A nanobody against ribosomal protein eL31

The surface we are looking at is a strand near the start of the target chain, together with the helix beside it. The strand offers backbone groups for hydrogen bonding, and valines and isoleucines form a greasy patch between strand and helix. The target is the large ribosomal subunit protein eL31 from Candidatus Verstraetearchaeota, and the binder is a nanobody. Nothing here is measured in a lab: the structures are predicted, and each outcome is a computer model's judgment of the interface.

The target sequence: MSSEIIEEKVVTINLRRAYLASGKRAAPRAINIIRNIVKKIADTNEIKISNEVNMAIWSRGKGKTLRKISIKVQKLKDGTAKVILASS

The starting nanobody: EVQLVESGGGTVQPGGSLRLSCEVSGTSEPIESMGWDRQAPGKQRELVATITSGGIINYADSVKGRFAISRDKDKNTVYLEMNNLKPEDTAVYYCDVLLANRALGYTFRSWGQGTQVTVSS

This is the structural model for those sequences.
């Protein structure tokens, strides 16, 4: 039984800082940027990033680099924040 | 925390007029755009009108020439003048705002609770 969504925000995040250093760590840095922003937006440390968002970051999405990403941040009644792609 | 308060909805006869307003408060972040969406029963939410911080205005084709969007920069308030209203304009109208957090490099969109507009004879 999934928790009820009590709040939803659409956020577009600039991921360019993830690519300023070594490319090997760009995907982990991008996830960390997303995680930190979602913590602030949803005021919670309980964050669940969807497989679709993870795959978009690790496969670099359409084109050579994923310079920005649009996500939906869904805060659930139990205090968890789900992160999904805005276009999914 | 950002808050959007819509007002001005109501019931009017076809051909009538209404003026919606939305005041945005609780944020010091720059507003990139303000606008109005609507959702009729059983339909998907659709964009009605937007106005950017630079003054660029866009309308849905279905409302062009009948609706006018404007903003009061001093009060962070956006208005929608709705004229020559038709039954198909019946919907819940939502204020929306696009905000920027420049320090962390993101933008986000927030919506109000909505105000009902009903056009019926």
């Amino acid at each position: 039984m999934s928790s009820e969504i009590i709040e939803e925000k659409v956020v577009t995040i600039n991921l360019r800082r993830a690519y300023l250093a070594s490319g090997k760590r760009a995907a982990p840095r991008a996830i960390n940027i997303i995680r930190n922003i979602v913590k602030k937006i949803a005021d919670t440390n309980e964050i669940k990033i969807s497989n679709e968002v993870n795959m978009a970051i690790w496969s670099r999405g359409k084109g050579k680099t994923l310079r920005k990403i649009s996500i939906k941040v869904q805060k659930l009644k139990d205090g968890t924040a789900k992160v999904i792609l805005a276009s999914s | 925390e950002v808050q959007l308060v819509e007002s001005g909805g109501g019931t009017v006869q076809p051909g009538g007029s209404l003026r919606l307003s939305c005041e945005v408060s609780g944020t010091s972040e720059p507003i990139e755009s303000m606008g109005w969406d609507r959702q009729a029963p059983g339909k998907q939410r659709e964009l009605v009108a937007t106005i950017t911080s630079g003054g660029i205005i866009n309308y849905a084709d279905s409302v062009k020439g009948r609706f006018a969007i404007s903003r009061d920069k001093d009060k962070n308030t956006v208005y929608l003048e709705m004229n020559n209203l038709k039954p198909e304009d019946t919907a819940v109208y939502y204020c929306d705002v696009l905000l920027a957090n420049r320090a962390l490099g993101y933008t986000f969109r927030s919506w109000g609770q909505g105000t009902q507009v009903t056009v019926s004879s």

Numbering runs sequentially along each chain, with no antibody scheme. The nanobody works mainly through its CDR3 loop, where G105, T107 and R109 make backbone hydrogen bonds with the target's N14, T12 and V10. Binder L104, Y106 and F108 add side-chain packing. From the framework, W111 rests on target V10, and E1 sits near the like-charged target E7. We compare each candidate with the parent, meaning the best design so far.

We begin with T107->Y and R109->V, at the CDR3 residues that pair with the backbone of target T12 and V10. According to the prediction, this variant binds far worse than the parent. The model cannot place it reliably. Both side chains could in principle keep the backbone pairing, so the old contacts don't explain the loss, and we can't assign it to either mutation.

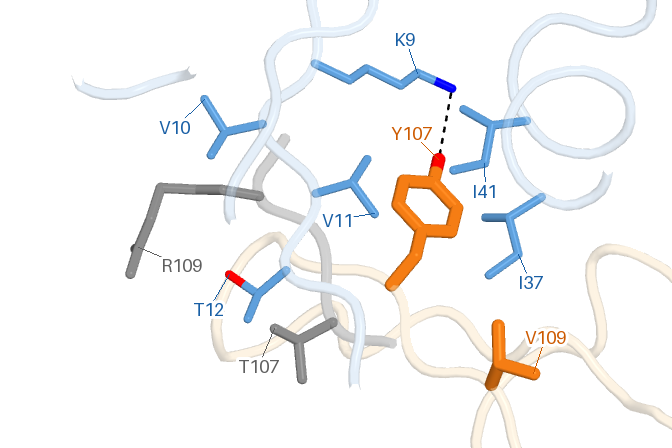
T107->Y and R109->V near target V10 and T12, with old side chains gray, new ones orange and target residues blue, as in all the close-ups. The close-ups each come from a single predicted structure, whose polar contacts are dashed; the discussion ignores those that don't recur across predictions.

Next is F108->Y, which adds a hydroxyl to the binder ring lying against target V11. With this mutation, predicted binding holds about steady, and the parent stays. The tyrosine only grazes target V10, while binder R109 and W111 lose their contacts with that valine. The model seems to tolerate some rearrangement at this end of the loop.

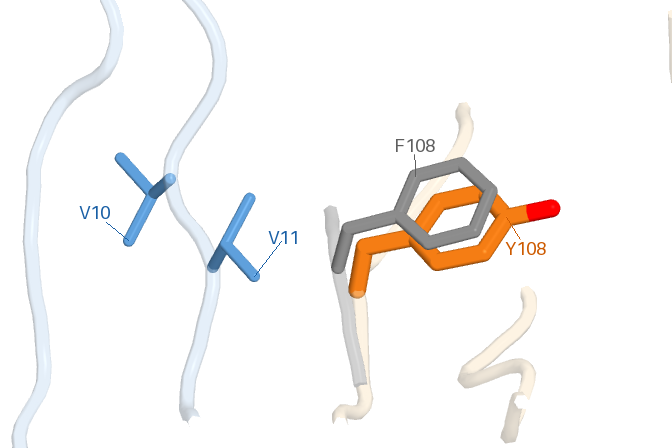
F108->Y beside target V10 and V11.

Now take Y106->M with F108->R. Binder Y106 nestles among target V11, I13, I37 and I41, and F108 shares V11 with it. With these mutations, the binder is expected to grip the target far worse, and no dependable complex emerges. Removing both rings and bringing a charge to a greasy patch is a plausible cause, though the two effects can't be separated.

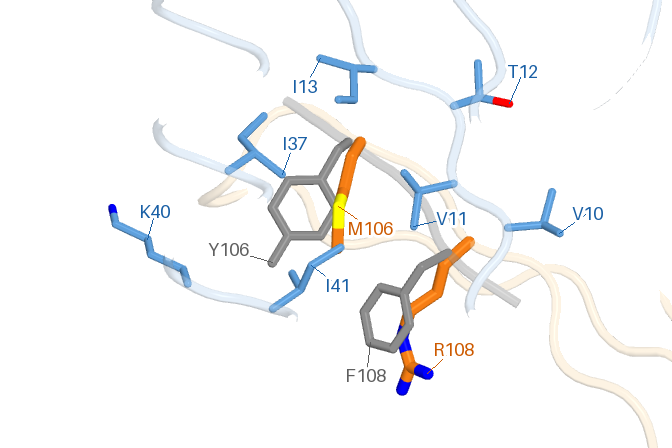
Y106->M and F108->R with target V11, I13, I37 and I41.

Y106->L changes only the tyrosine in that valine and isoleucine cluster. Carrying it, the binder is severely impaired in computed binding relative to the parent. Its position on the target becomes uncertain. Leucine is hydrophobic too, so greasiness alone seems insufficient, and the site probably needs the reach and flat face of a ring.

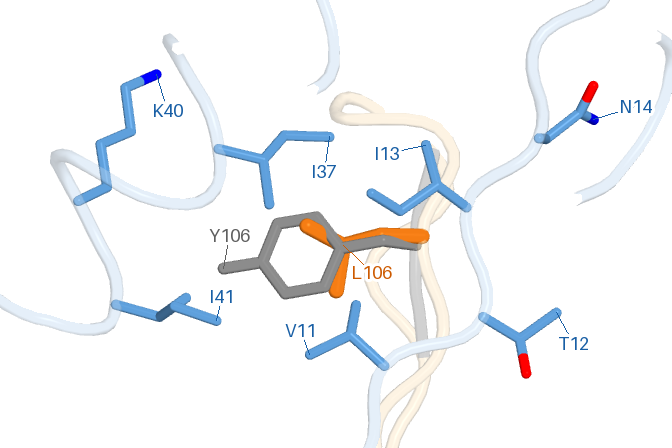
Y106->L among target V11, I13, I37 and I41.

The next candidate combines L104->F, where the leucine leans on K40 of the target helix, with Y106->E in the hydrophobic cluster. The prediction has this variant binding far worse than the parent, with no trustworthy placement. Burying a carboxylate among isoleucines should be costly, which could account for the result and leaves us unable to judge F104.

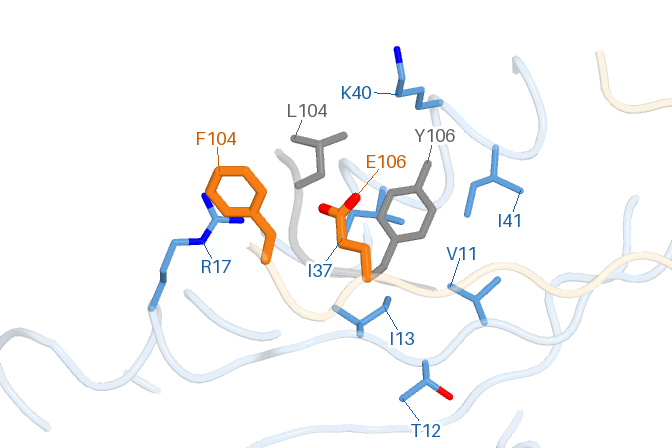
L104->F and Y106->E overlaid on the parent's pose, near target I13, R17, I37 and K40.

With Y106->R, the ring that bridges the target's strand and helix becomes a long, positive side chain. Modelled binding weakens sharply, and again the complex is unresolved. Arginine has length and a flat tip, but its charge is probably a poor match for these nonpolar neighbors.

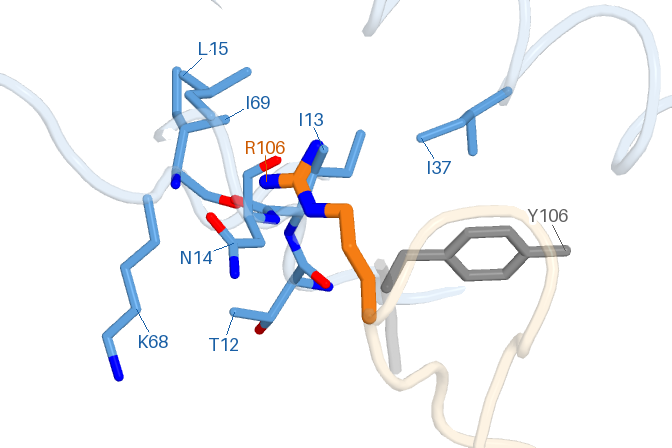
Y106->R overlaid on the parent's pose, with target I13, L15, I37 and K68.

Consider L104->I and F108->G, at the binder residues touching target K40 and V11. With this pair, the predicted grip is far worse, and the model settles on no convincing arrangement. Glycine removes a packing surface and loosens the backbone, which seems the likelier cause, but isoleucine's different branching may also contribute.

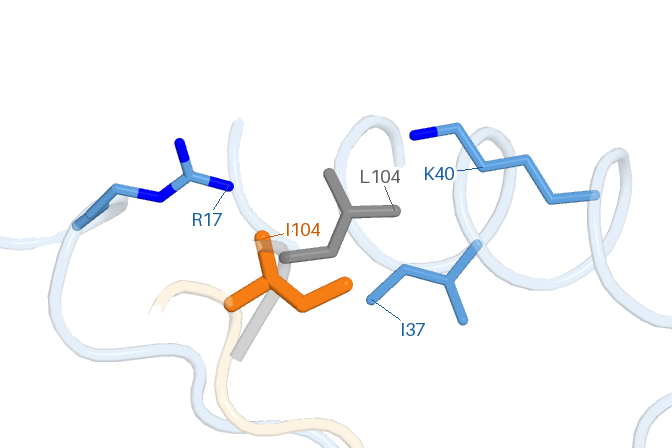
L104->I near target R17, I37 and K40.

Then come G105->D and F108->W. The glycine meets target N14 through backbone alone, and the phenylalanine lies on V11. Carrying both, the binder is improved in predicted binding, and it becomes the parent. D105 keeps the backbone bond and adds a further hydrogen bond and packing against N14. W108 only brushes target V10 and V11, while binder L104 gains contact with I37. An aspartate suits the asparagine's amide, making it a tempting explanation, but this candidate doesn't isolate it.

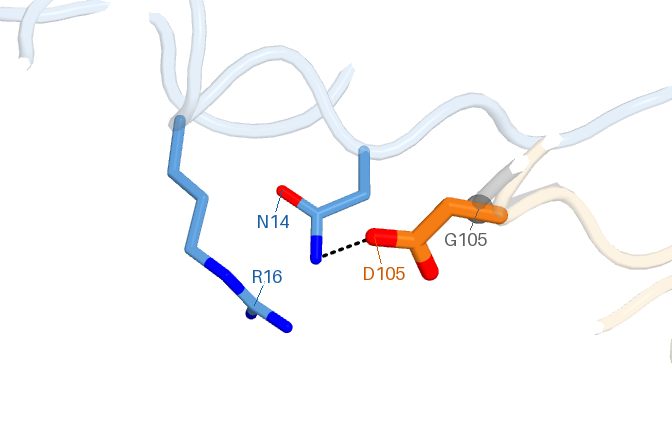
G105->D beside target N14 and R16.

From this parent we try D105->S and T107->S, at the residues that hydrogen-bond to target N14 and T12. According to the prediction, the variant binds far worse. Both backbone bonds survive, and S105 still touches N14, but the extra hydrogen bond is gone. Binder L104 also leaves target I37 and K40, although W108 settles against K9 and V11, and E1 nears the like-charged E7. The weaker hold on N14 and the helix may explain the drop.

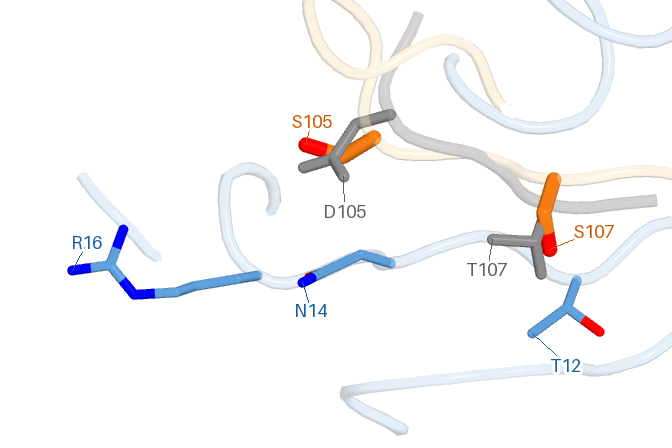
D105->S and T107->S with target T12, N14 and R16.

T107->S by itself removes just a methyl group from the residue paired with target T12. Computed binding weakens, though less than with both serines, which suggests that D105 does contribute. The backbone bond remains, so the contacts don't explain this loss. Serine may simply hold an extended strand less well than threonine.

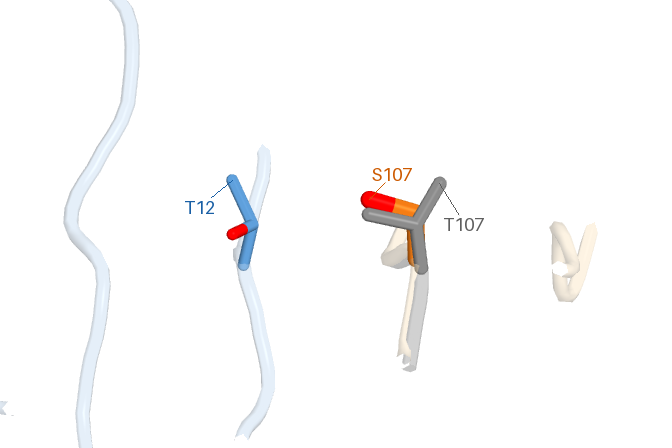
T107->S opposite target T12.

T107->D puts a negative charge at the same position, across from target T12. With it, the binder is predicted to grip far worse, and it has no reliable position on the target. Aspartate is a poor strand former, so it may disrupt the backbone pairing that runs along this loop.

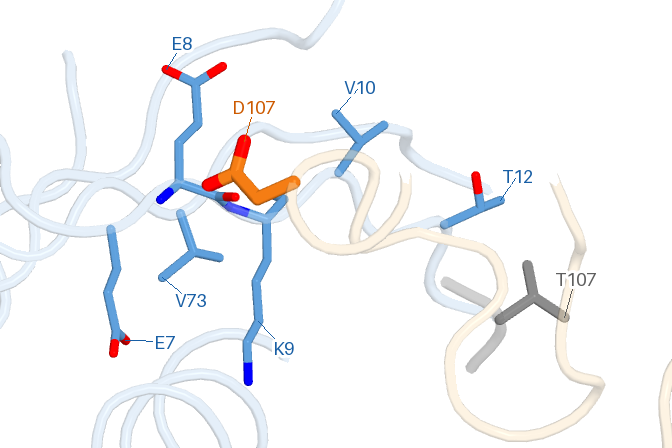
T107->D overlaid on the parent's pose, with target E7, E8, V10 and T12.

Now we pair Y106->F, in the hydrophobic cluster, with T107->K, opposite target T12. Carrying these, the binder is essentially unchanged in modelled binding, so the parent stays. F106 reaches the same residues as the tyrosine, and K107 keeps the backbone bond. Binder W108 gains packing against target K9 and V11, while L104 lets go of K40. The hydroxyl at 106 looks dispensable, and lysine seems compatible with the strand.

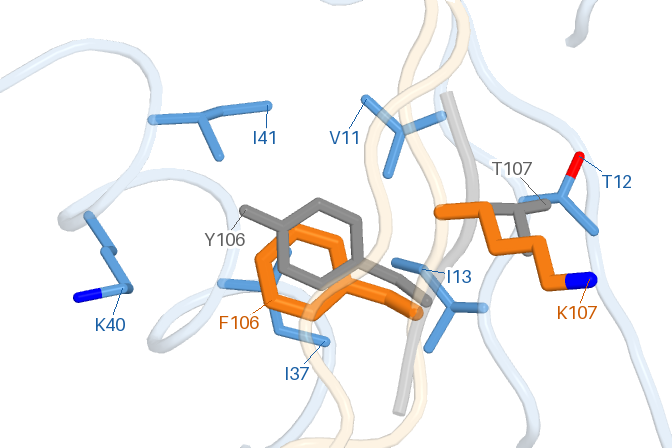
Y106->F and T107->K with target V11, T12, I13, I37 and I41.

Another candidate joins T107->K, again at the partner of target T12, to E29->D, at a CDR1 residue with no steady target contact. The prediction says this variant binds better, and both mutations go into the parent. D29 makes no steady contact either, and K107 preserves the backbone bond. Binder W108 again lies against target K9 and V11, L104 loses K40, and E1 approaches the like-charged D43. The tryptophan's packing may help, but it also appears in the previous candidate, so the contacts don't settle where the gain comes from.

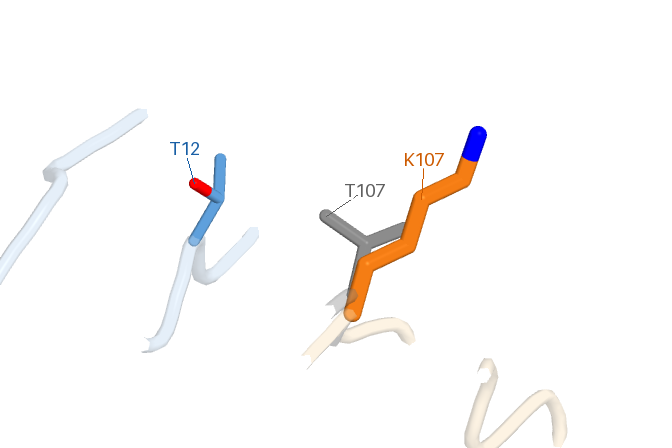
T107->K opposite target T12.

On this background we test Y106->F alone, removing the hydroxyl from the ring among target V11, I13, I37 and I41. Predicted binding improves, and the phenylalanine is carried forward. It touches the same residues, and a fully nonpolar ring may suit them better. Notice that this design differs from the earlier F106 and K107 candidate only by E29->D, so that mutation may matter indirectly, in a way the contacts don't reveal.

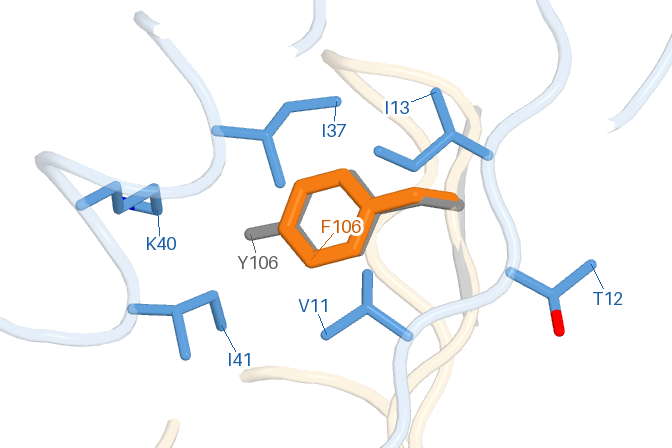
Y106->F among target V11, I13, I37 and I41.

S110->N changes a CDR3 serine that makes only glancing contact with target K9. With it, the binder is expected to grip about the same, and we keep the parent. The asparagine does form a hydrogen bond to K9. A bond to a flexible surface lysine probably gains little over what water already provides.

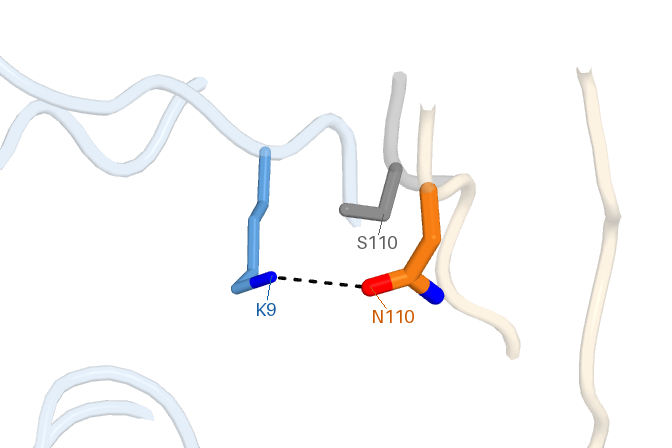
S110->N beside target K9.

We turn to F106->L and K107->F, at the ring in the hydrophobic cluster and the residue paired with target T12. Carrying these, the binder is greatly impaired in predicted binding, and the model cannot dock it with any certainty. Leucine at 106 has already been very damaging on its own, so we can't tell what F107 contributes.

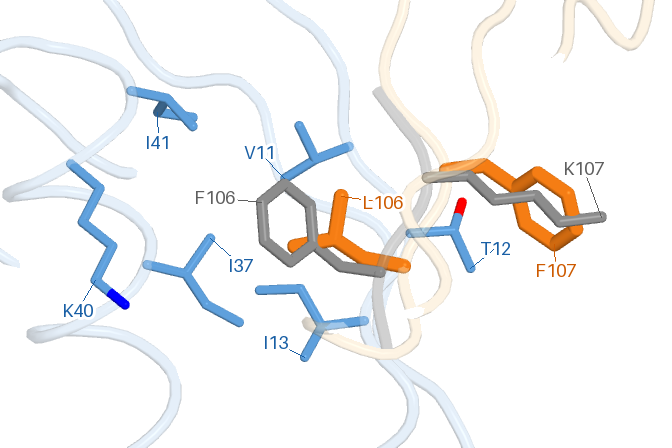
F106->L and K107->F with target V11, T12, I13, I37 and I41.

The best design overall therefore carries E29->D, G105->D, Y106->F, T107->K and F108->W. It is predicted to bind far better than the starting nanobody, with moderate confidence in the modelled interface.

Its sequence: EVQLVESGGGTVQPGGSLRLSCEVSGTSDPIESMGWDRQAPGKQRELVATITSGGIINYADSVKGRFAISRDKDKNTVYLEMNNLKPEDTAVYYCDVLLANRALDFKWRSWGQGTQVTVSS

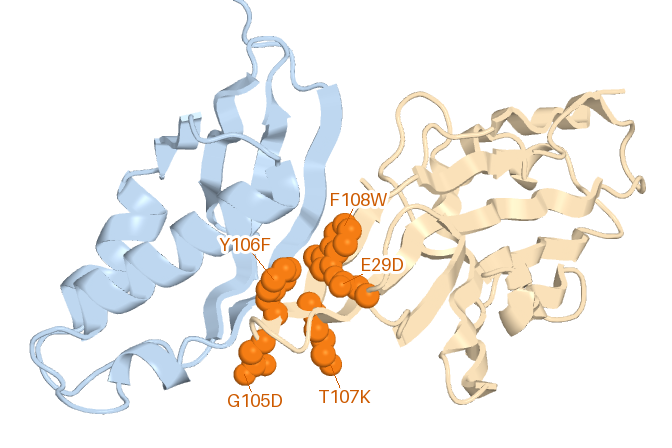
The whole final complex, with the target pale blue, the binder pale orange and side chains that differ from the start as orange spheres.

So what does this target want? The predictions favor a CDR3 that runs along its strand, with binder positions 105, 107 and 109 bonded to the backbone of N14, T12 and V10. At 106 they favor an aromatic ring against target V11, I13, I37 and I41, with phenylalanine ahead of tyrosine in the final background. At 105 they favor aspartate, which adds a hydrogen bond to N14. Position 107 accepts threonine or lysine, and 108 accepts aromatics, with the final tryptophan covering target K9, V11 and I41. Binder L104 on target I37 and W111 on V10 complete the packing, though neither is tested alone.

The predictions argue against leucine or arginine at 106, and against serine or aspartate at 107. Methionine or glutamate at 106, aromatics at 107, glycine or arginine at 108, valine at 109 and replacements for L104 appear only in heavily weakened double mutants, so they remain suspect without being individually to blame. An extra hydrogen bond from position 110 to target K9 brings no clear computed benefit.